Mutating a nanobody against Legionella jordanis CbpM

The target is the putative chaperone-modulator protein CbpM from Legionella jordanis.

Target sequence: MTRENKESGVLEGEDFFYLSLQQVSCSFGVSEKIIFDILDEGIVETQFNENKELQFDSEAIGRIRMVLRLHQDLGVNFPGAALALQLLQEIERLENLLSQK

Starting nanobody, numbered sequentially along the chain: EVQLQASGGGLVQAGGSLRLSCAASRSISIGNFNGWYRQAPGKQRELVASILLPDFFYYPDSVKGRFAISRDNAENTVYLQMNSLKPEDTAVYYCNTIDSSGREFWGQGTQVTVSS

The two are predicted to dock like this:
Amino acid sequence: MTRENKESGVLEGEDFFYLSLQQVSCSFGVSEKIIFDILDEGIVETQFNENKELQFDSEAIGRIRMVLRLHQDLGVNFPGAALALQLLQEIERLENLLSQK
Amino acid sequence: EVQLQASGGGLVQAGGSLRLSCAASRSISIGNFNGWYRQAPGKQRELVASILLPDFFYYPDSVKGRFAISRDNAENTVYLQMNSLKPEDTAVYYCNTIDSSGREFWGQGTQVTVSS
């Protein structure tokens, strides 16, 4: 099963895309080294295209966006932002379990 | 497609107060990050208040003690209470949400004008 099937569910192309490392760097206005520093915190599974180049789906981009928001706007260092992201995910998981019937 | 609706702006004298509201459409939960930003003519957009779930608040020094952000999850609405307003607070105010999937949404903006 290719990731293209998951990413091609939105026909207008707004949410169906992969970005390269350079595109993520340019999109967020940060160096590629900063993106690697964020990835080193283990917030997303790395993915590669057919040419074995790093690619980022919408989930990875969203998680990177949150880390950068916490870092740039709130002054949280990258390890703290990654921890916050993991805790937010755990809160969501627990809230879903509590809402089950 | 209006996904976040900011309202409550207006003209107010220095020292006065305003309360802004940001109502999210039913198709969006106000998410893990909720913030208010402002942009004055010729300036860059800047954060003035945020909530990170569960209730971690952040304010820059320029508004700390004067502005307060709050959230009502049942009404899917985020608020900004602005007190002791100054002419330099004059700007278009925008609300922002980043949901649990990391998708970002912005409101249209509401003008706040503080006269001396």

All structures and binding effects described here are predicted by computation, and none has been measured.

1. Binder L52 rests against target L88, binder Y58 against target L74, and the backbone of binder G102 hydrogen-bonds to target R65. What follows from L to G at position 52, Y to S at position 58 and G to R at position 102? Result: The combination is predicted to be very harmful, and the starting design remains the running best. The mutant cannot be placed reliably on the target, so its contacts are unknown. Lost hydrophobic surface and crowding at 102 are both plausible causes.

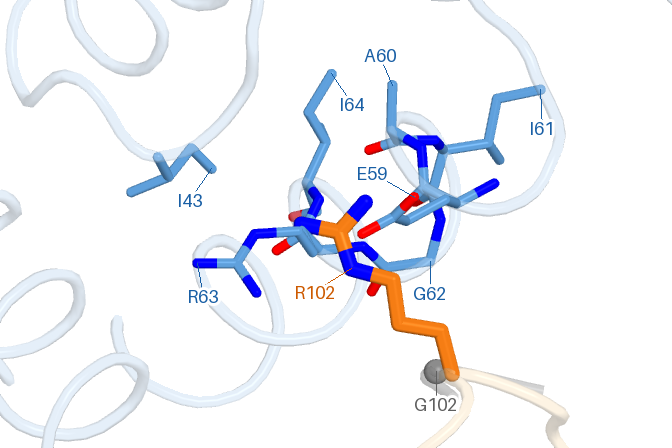
G to R at position 102, overlaid on the earlier pose near target G62, R63 and I64, with the old side chain gray, the new one orange and target residues blue. Each close-up shows one of several predicted models, with close polar atoms joined by dashes; only those that persist from model to model count as bonds in the text.

2. Binder F33, in CDR1, lies against target M66, R69 and L74, while binder G31 and F56 have no lasting contacts. How does a mutant with G to A at position 31, F to L at position 33 and F to I at position 56 fare? Result: These mutations are predicted to be very helpful, and all three enter the running best. A31 reaches target L88, L33 keeps target R69, and I56 still lacks a steady partner. Binder S29 and the I30 backbone gain hydrogen bonds to target E95. CDR1 may now sit better against the target, though no single mutation can be credited.

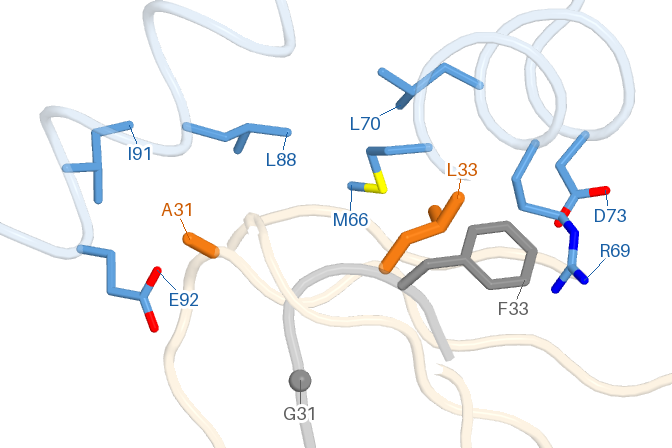
F to L at position 33 and G to A at position 31, with target M66, R69, L70 and L88.

3. In CDR3, binder G102 hydrogen-bonds to target R65 through its backbone. What does G to S at position 102 do? Result: It is predicted to be very harmful and is dropped. S102 touches target G62 and R63, but the R65 bond disappears, as does the bond from binder N96 to target R69. The loop probably needs a shape or a close approach that glycine, with no side chain, allows.

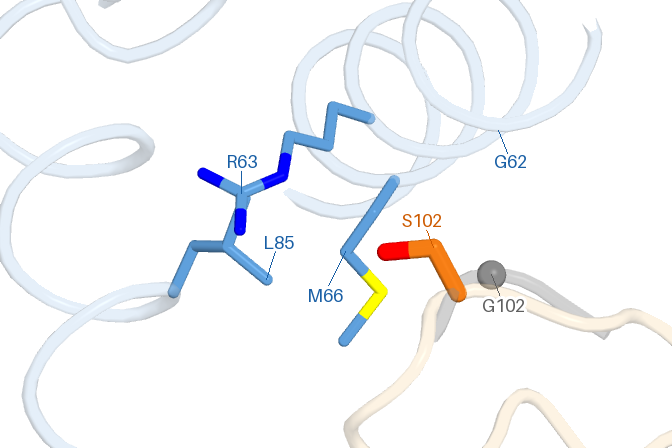
G to S at position 102, with target G62, R63, M66 and L85.

4. Binder E104, in CDR3, lies against target R65 and forms a salt bridge with target R69. What is the effect of E to D at position 104? Result: The mutation is predicted to be helpful, and D104 joins the running best. It keeps both contacts, while binder A31 gains contact with target E92 and binder S100 with target L88. The shorter acid may hold the same salt bridge with less flexibility and let the loop settle closer.

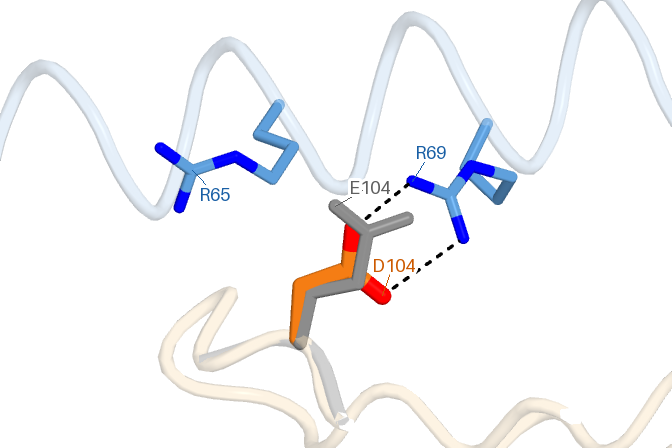
E to D at position 104, with target R65 and R69.

5. Binder S50, in CDR2, only grazes target D73 and L74, and binder G102 has its backbone bond to target R65. What happens with S to K at position 50 and G to Y at position 102? Result: The pair is predicted to be very harmful, and neither is kept. K50 forms a salt bridge with target D73 but approaches the positive target R69. Y102 keeps the backbone bond and spreads over target G62, R63, M66, L85 and Q89, yet both CDR1 bonds to target E95 vanish. Repulsion and a displaced CDR1 may outweigh the added contacts.

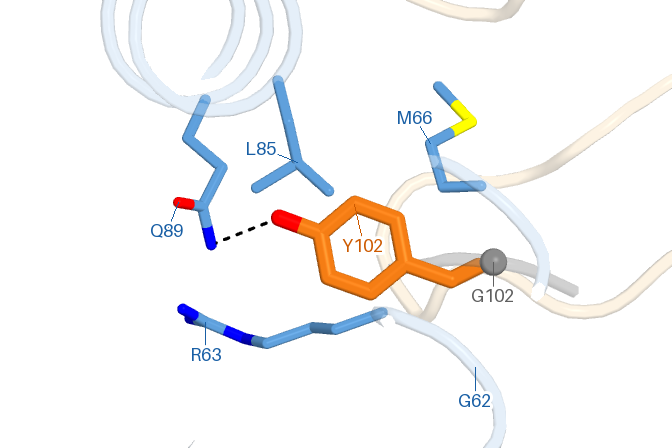
G to Y at position 102, with target G62, R63, M66, L85 and Q89.

6. Binder Y58, in CDR2, now leans on target D73, and binder S101, in CDR3, brushes target G62 and R63. What comes of Y to N at position 58 with S to R at position 101? Result: Together they are predicted to be helpful, and both pass into the running best. N58 hydrogen-bonds to the backbone of target D73 and touches target L74, while R101 stays peripheral. Binder S50 also bonds to that backbone, and binder L33 reaches target L70 and L74. This suggests a closer fit around the smaller N58, although its effect is not isolated.

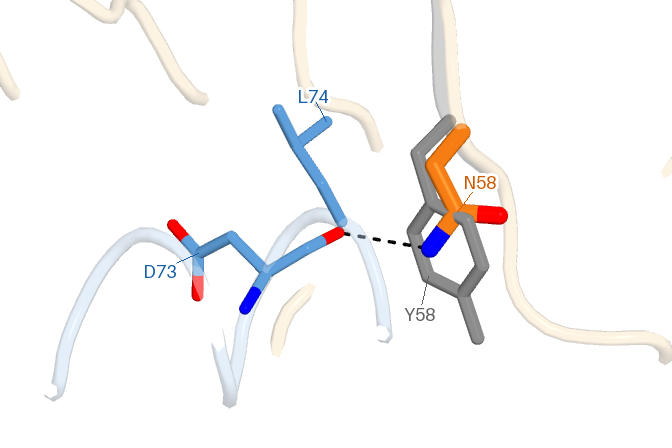
Y to N at position 58, with target D73 and L74.

7. Binder S100, in CDR3, touches target L88 and Q89, and hydrogen-bonds to target E92 and, through its own backbone, to Q89. How does S to E at position 100 turn out? Result: Glutamate is predicted to be harmful, so S100 stays. E100 preserves the packing and the backbone bond but loses the hydrogen bond to target E92. Two negative charges now sit close together, which is the likely cost.

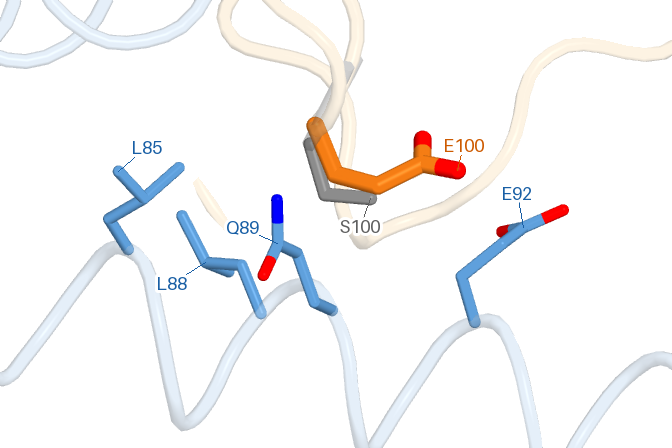
S to E at position 100, with target L88, Q89 and E92.

8. Binder I98, in CDR3, sits against target R65, M66 and R69, and binder D104 touches that R65 and pairs with the charge of R69. What do I to M at position 98 and D to N at position 104 do? Result: This mutant is set aside, as the pair is predicted to be harmful. M98 keeps the same neighbors, but N104 is left with only a hydrogen bond to target R69. The lost salt bridge may be responsible, as may the greater flexibility of methionine.

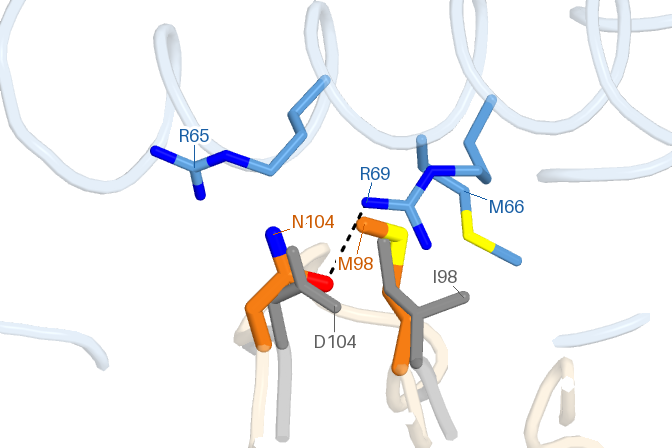
I to M at position 98 and D to N at position 104, with target R65, M66 and R69.

9. Binder S50 bonds to the backbone of target D73, binder L52 contacts target L74 and L88, and binder D104 forms its salt bridge with target R69. What follows from S to Y at position 50, L to F at position 52 and D to V at position 104? Result: The set is predicted to be very harmful and is discarded. The pose shifts, with Y50 against target D73 and L74, F52 keeping the leucine's partners, and V104 touching only target R65. The new packing probably cannot repay the loss of the salt bridge and of the bonds from binder S50 and Y37 to target D73.

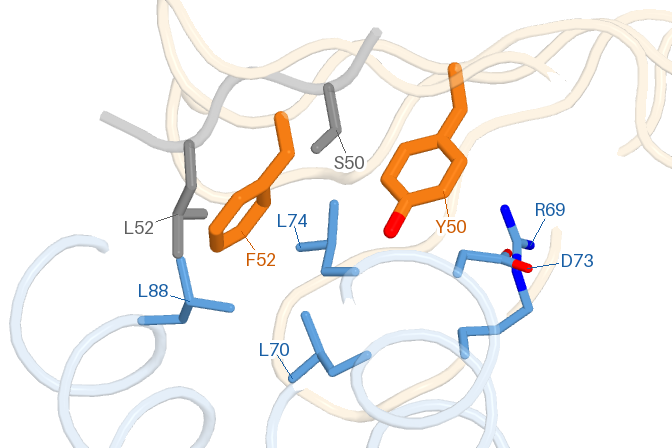
L to F at position 52 and S to Y at position 50, with target D73, L74 and L88.

10. In CDR2, binder L52 spans target L74 and L88. What is the effect of L to T at position 52? Result: The change is predicted to be harmful, and leucine is retained. T52 hardly reaches target L74, and binder framework residues Y37 and L47 lose contact with target D73. Threonine seems too short and polar to bridge the two target leucines.

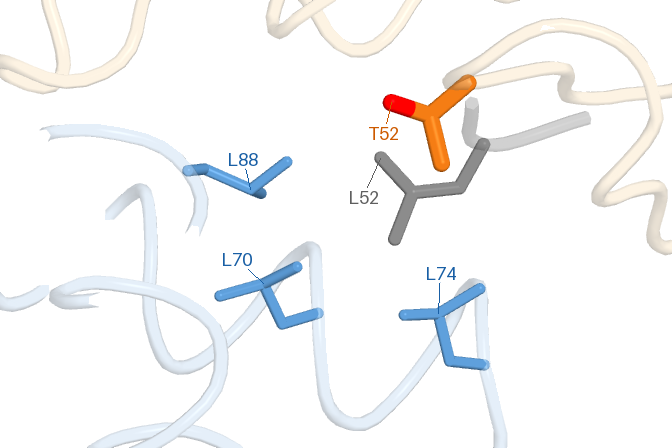
L to T at position 52, with target L70, L74 and L88.

11. Binder I98 nestles among target R65, M66 and R69. How does I to F at position 98 fare? Result: Phenylalanine is predicted to be very harmful and is not adopted. F98 touches the same residues, while binder L33 loses target L70 and binder S100 loses target L88. The ring may push neighboring parts of the interface apart, although the contacts alone do not explain so large an effect.

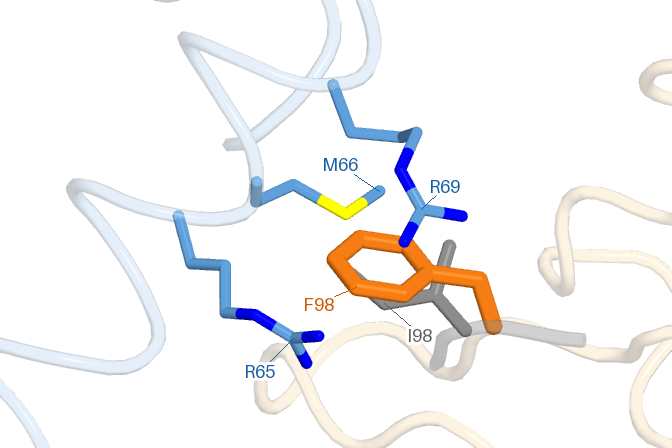
I to F at position 98, with target R65, M66 and R69.

12. Binder L52 lies against target L74 and L88, and binder D104 engages target R65 and R69. What happens with L to F at position 52 and D to I at position 104? Result: The running best stands, because these mutations are predicted to be very harmful. F52 keeps target L74 but trades L88 for L70, and I104 touches target R65 with no salt bridge. As in mutants 8 and 9, the missing charge is a likely contributor, but it is never removed alone.

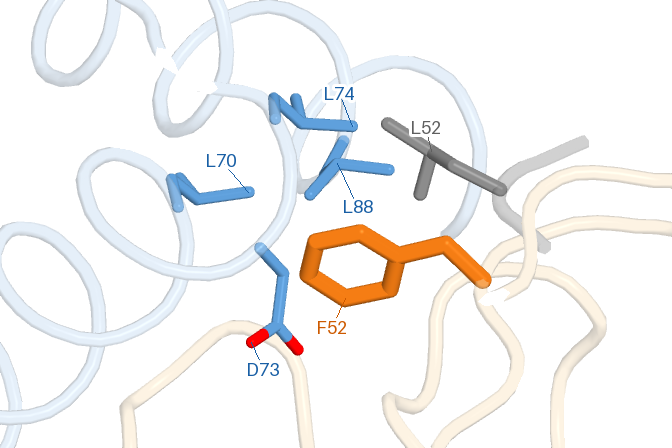
L to F at position 52, with target L70, D73, L74 and L88.

13. Binder S50 hydrogen-bonds to the backbone of target D73. What does S to D at position 50 do? Result: An acid here is predicted to be very harmful, so serine remains. D50 loses the bond and places its negative charge beside target D73. Binder Y37 also lets go of that residue, and binder L33 leaves target L70 and L74, suggesting that repulsion unsettles the whole patch.

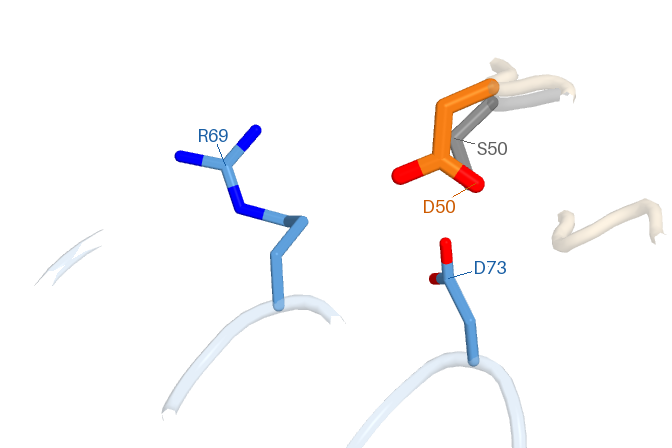
S to D at position 50, with target R69 and D73 and the earlier binder overlaid on the new pose.

14. Binder L33 fits against target R69, L70 and L74. What comes of L to P at position 33? Result: The mutation is predicted to be very harmful and is left behind. P33 touches target M66 and R69 but neither leucine, and binder S50 and L52 lose their respective contacts with target D73 and L74. Proline's short reach and constrained backbone probably disturb how both CDR1 and CDR2 meet the target.

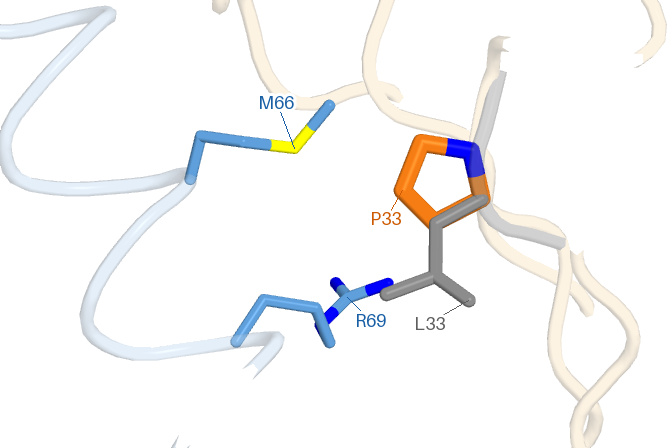
L to P at position 33, with target M66 and R69 and the earlier binder overlaid on the new pose.

15. Binder A31 touches target L88, and binder S100 engages target L88, Q89 and E92. How do A to G at position 31 and S to R at position 100 turn out? Result: Jointly they are predicted to be very harmful, and neither is carried forward. G31 only skims target M66 and L88. R100 lies along target L88 and E92 and forms a salt bridge with target E95, which loses its bonds to binder S29 and I30. Arginine may displace CDR1, or glycine may loosen that loop.

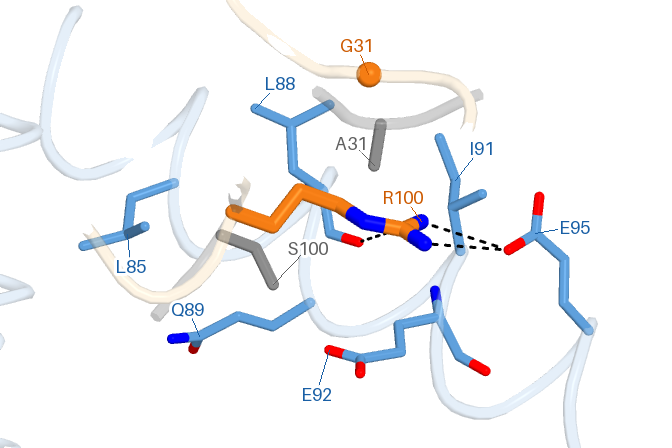
S to R at position 100 and A to G at position 31, with target L88, Q89, E92 and E95.

16. Binder N58 bonds to the backbone of target D73 and rests on target L74. What is the effect of N to K at position 58? Result: Lysine is predicted to be harmless, with essentially no change, and the running best keeps N58. K58 still touches target L74, although the bonds from positions 58 and 50 to the target D73 backbone are gone. Those bonds may therefore matter less than they appear to.

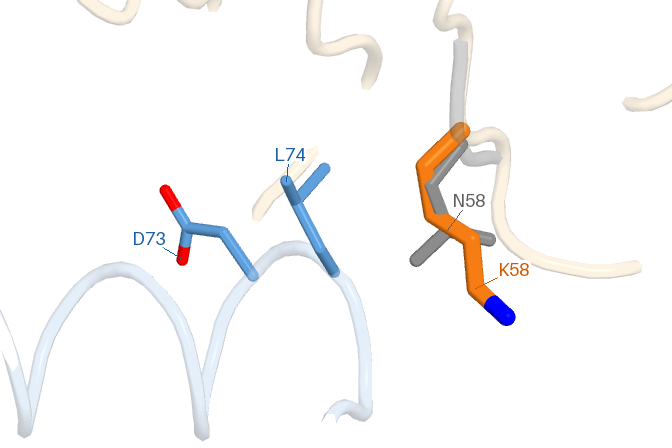
N to K at position 58, with target D73 and L74.

17. Binder S50 bonds to the target D73 backbone, and binder L53, also in CDR2, covers target L88 and I91. What follows from S to Q at position 50 and L to M at position 53? Result: The two are predicted to be very harmful and are dropped. Q50 hydrogen-bonds to target D73, M53 keeps only target I91, and binder L33 loses target R69, L70 and L74. The longer glutamine may prop the interface open, though methionine could share the blame.

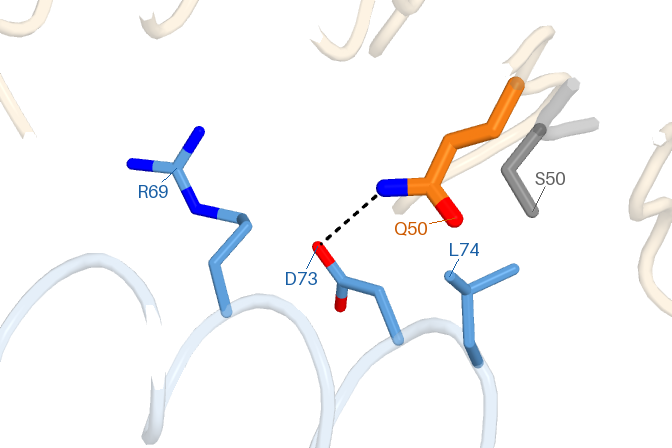
S to Q at position 50, with target R69, D73 and L74.

18. Binder S29 hydrogen-bonds to target E95, binder L52 touches target L74 and L88, and binder L53 touches target L88 and I91. What happens with S to G at position 29, L to P at position 52 and L to Y at position 53? Result: This combination is predicted to be very harmful, leaving the running best unchanged. Y53 keeps the leucine's partners, but P52 loses target L88, and both CDR1 bonds to target E95 disappear. Loosening two loops at once is a plausible explanation.

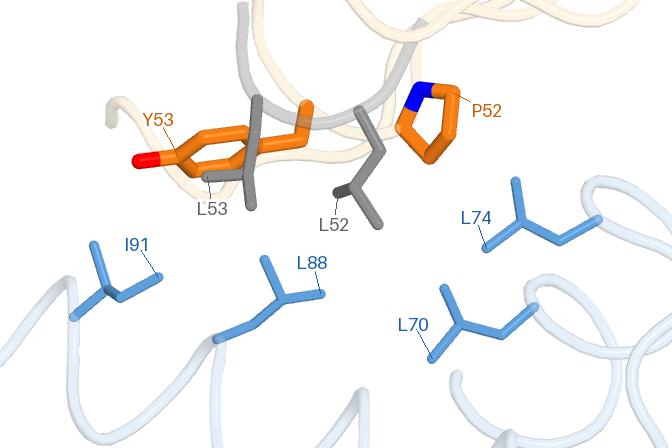
L to P at position 52 and L to Y at position 53, with target L70, L74, L88 and I91.

The best design overall is mutant 6, which has a confidently modelled interface and is predicted to be far better than the start. Its mutations give it A31, L33, I56, N58, R101 and D104.

Final sequence: EVQLQASGGGLVQAGGSLRLSCAASRSISIANLNGWYRQAPGKQRELVASILLPDIFNYPDSVKGRFAISRDNAENTVYLQMNSLKPEDTAVYYCNTIDSRGRDFWGQGTQVTVSS

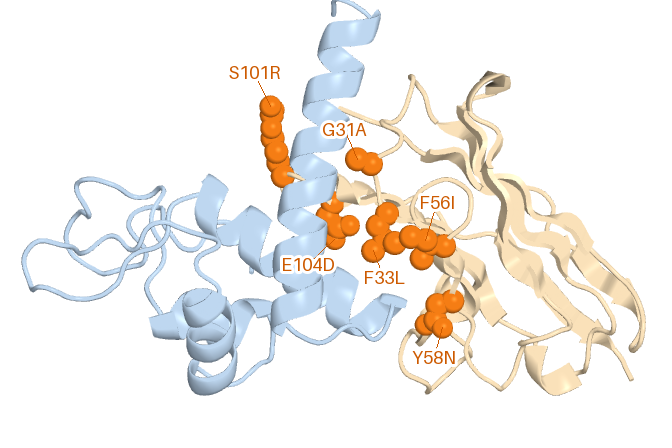
The final complex, with the target pale blue, the binder pale orange and the side chains that differ from the start shown as orange spheres.

Against this helical surface, the predictions favor a binder with medium-sized aliphatic side chains at its center. Binder L33, L52 and L53, assisted by A31, cover target L70, L74, L88 and I91, while binder I98 fits against target R65, M66 and R69. Beside these, they favor a short acid at 104 to pair with target R69, and glycine at 102, whose backbone bonds to target R65.

Facing the target's acids, the predictions favor neutral hydrogen-bonding groups: binder Y37 and a small S50 at target D73, binder S100 at target E92, and binder S29 and the I30 backbone at target E95. Position 58 is more forgiving and accepts asparagine or lysine.

The clearest things to avoid, each tested alone, are an acid at 50 or 100, proline at 33, threonine at 52, phenylalanine at 98 and even a side chain as small as serine at 102. Combined mutations also argue, less directly, against long or bulky residues at 50 and against removing the charge at 104. Extra contacts, even salt bridges, bring no predicted gain in the mutants where the CDR1 bonds to target E95 are lost.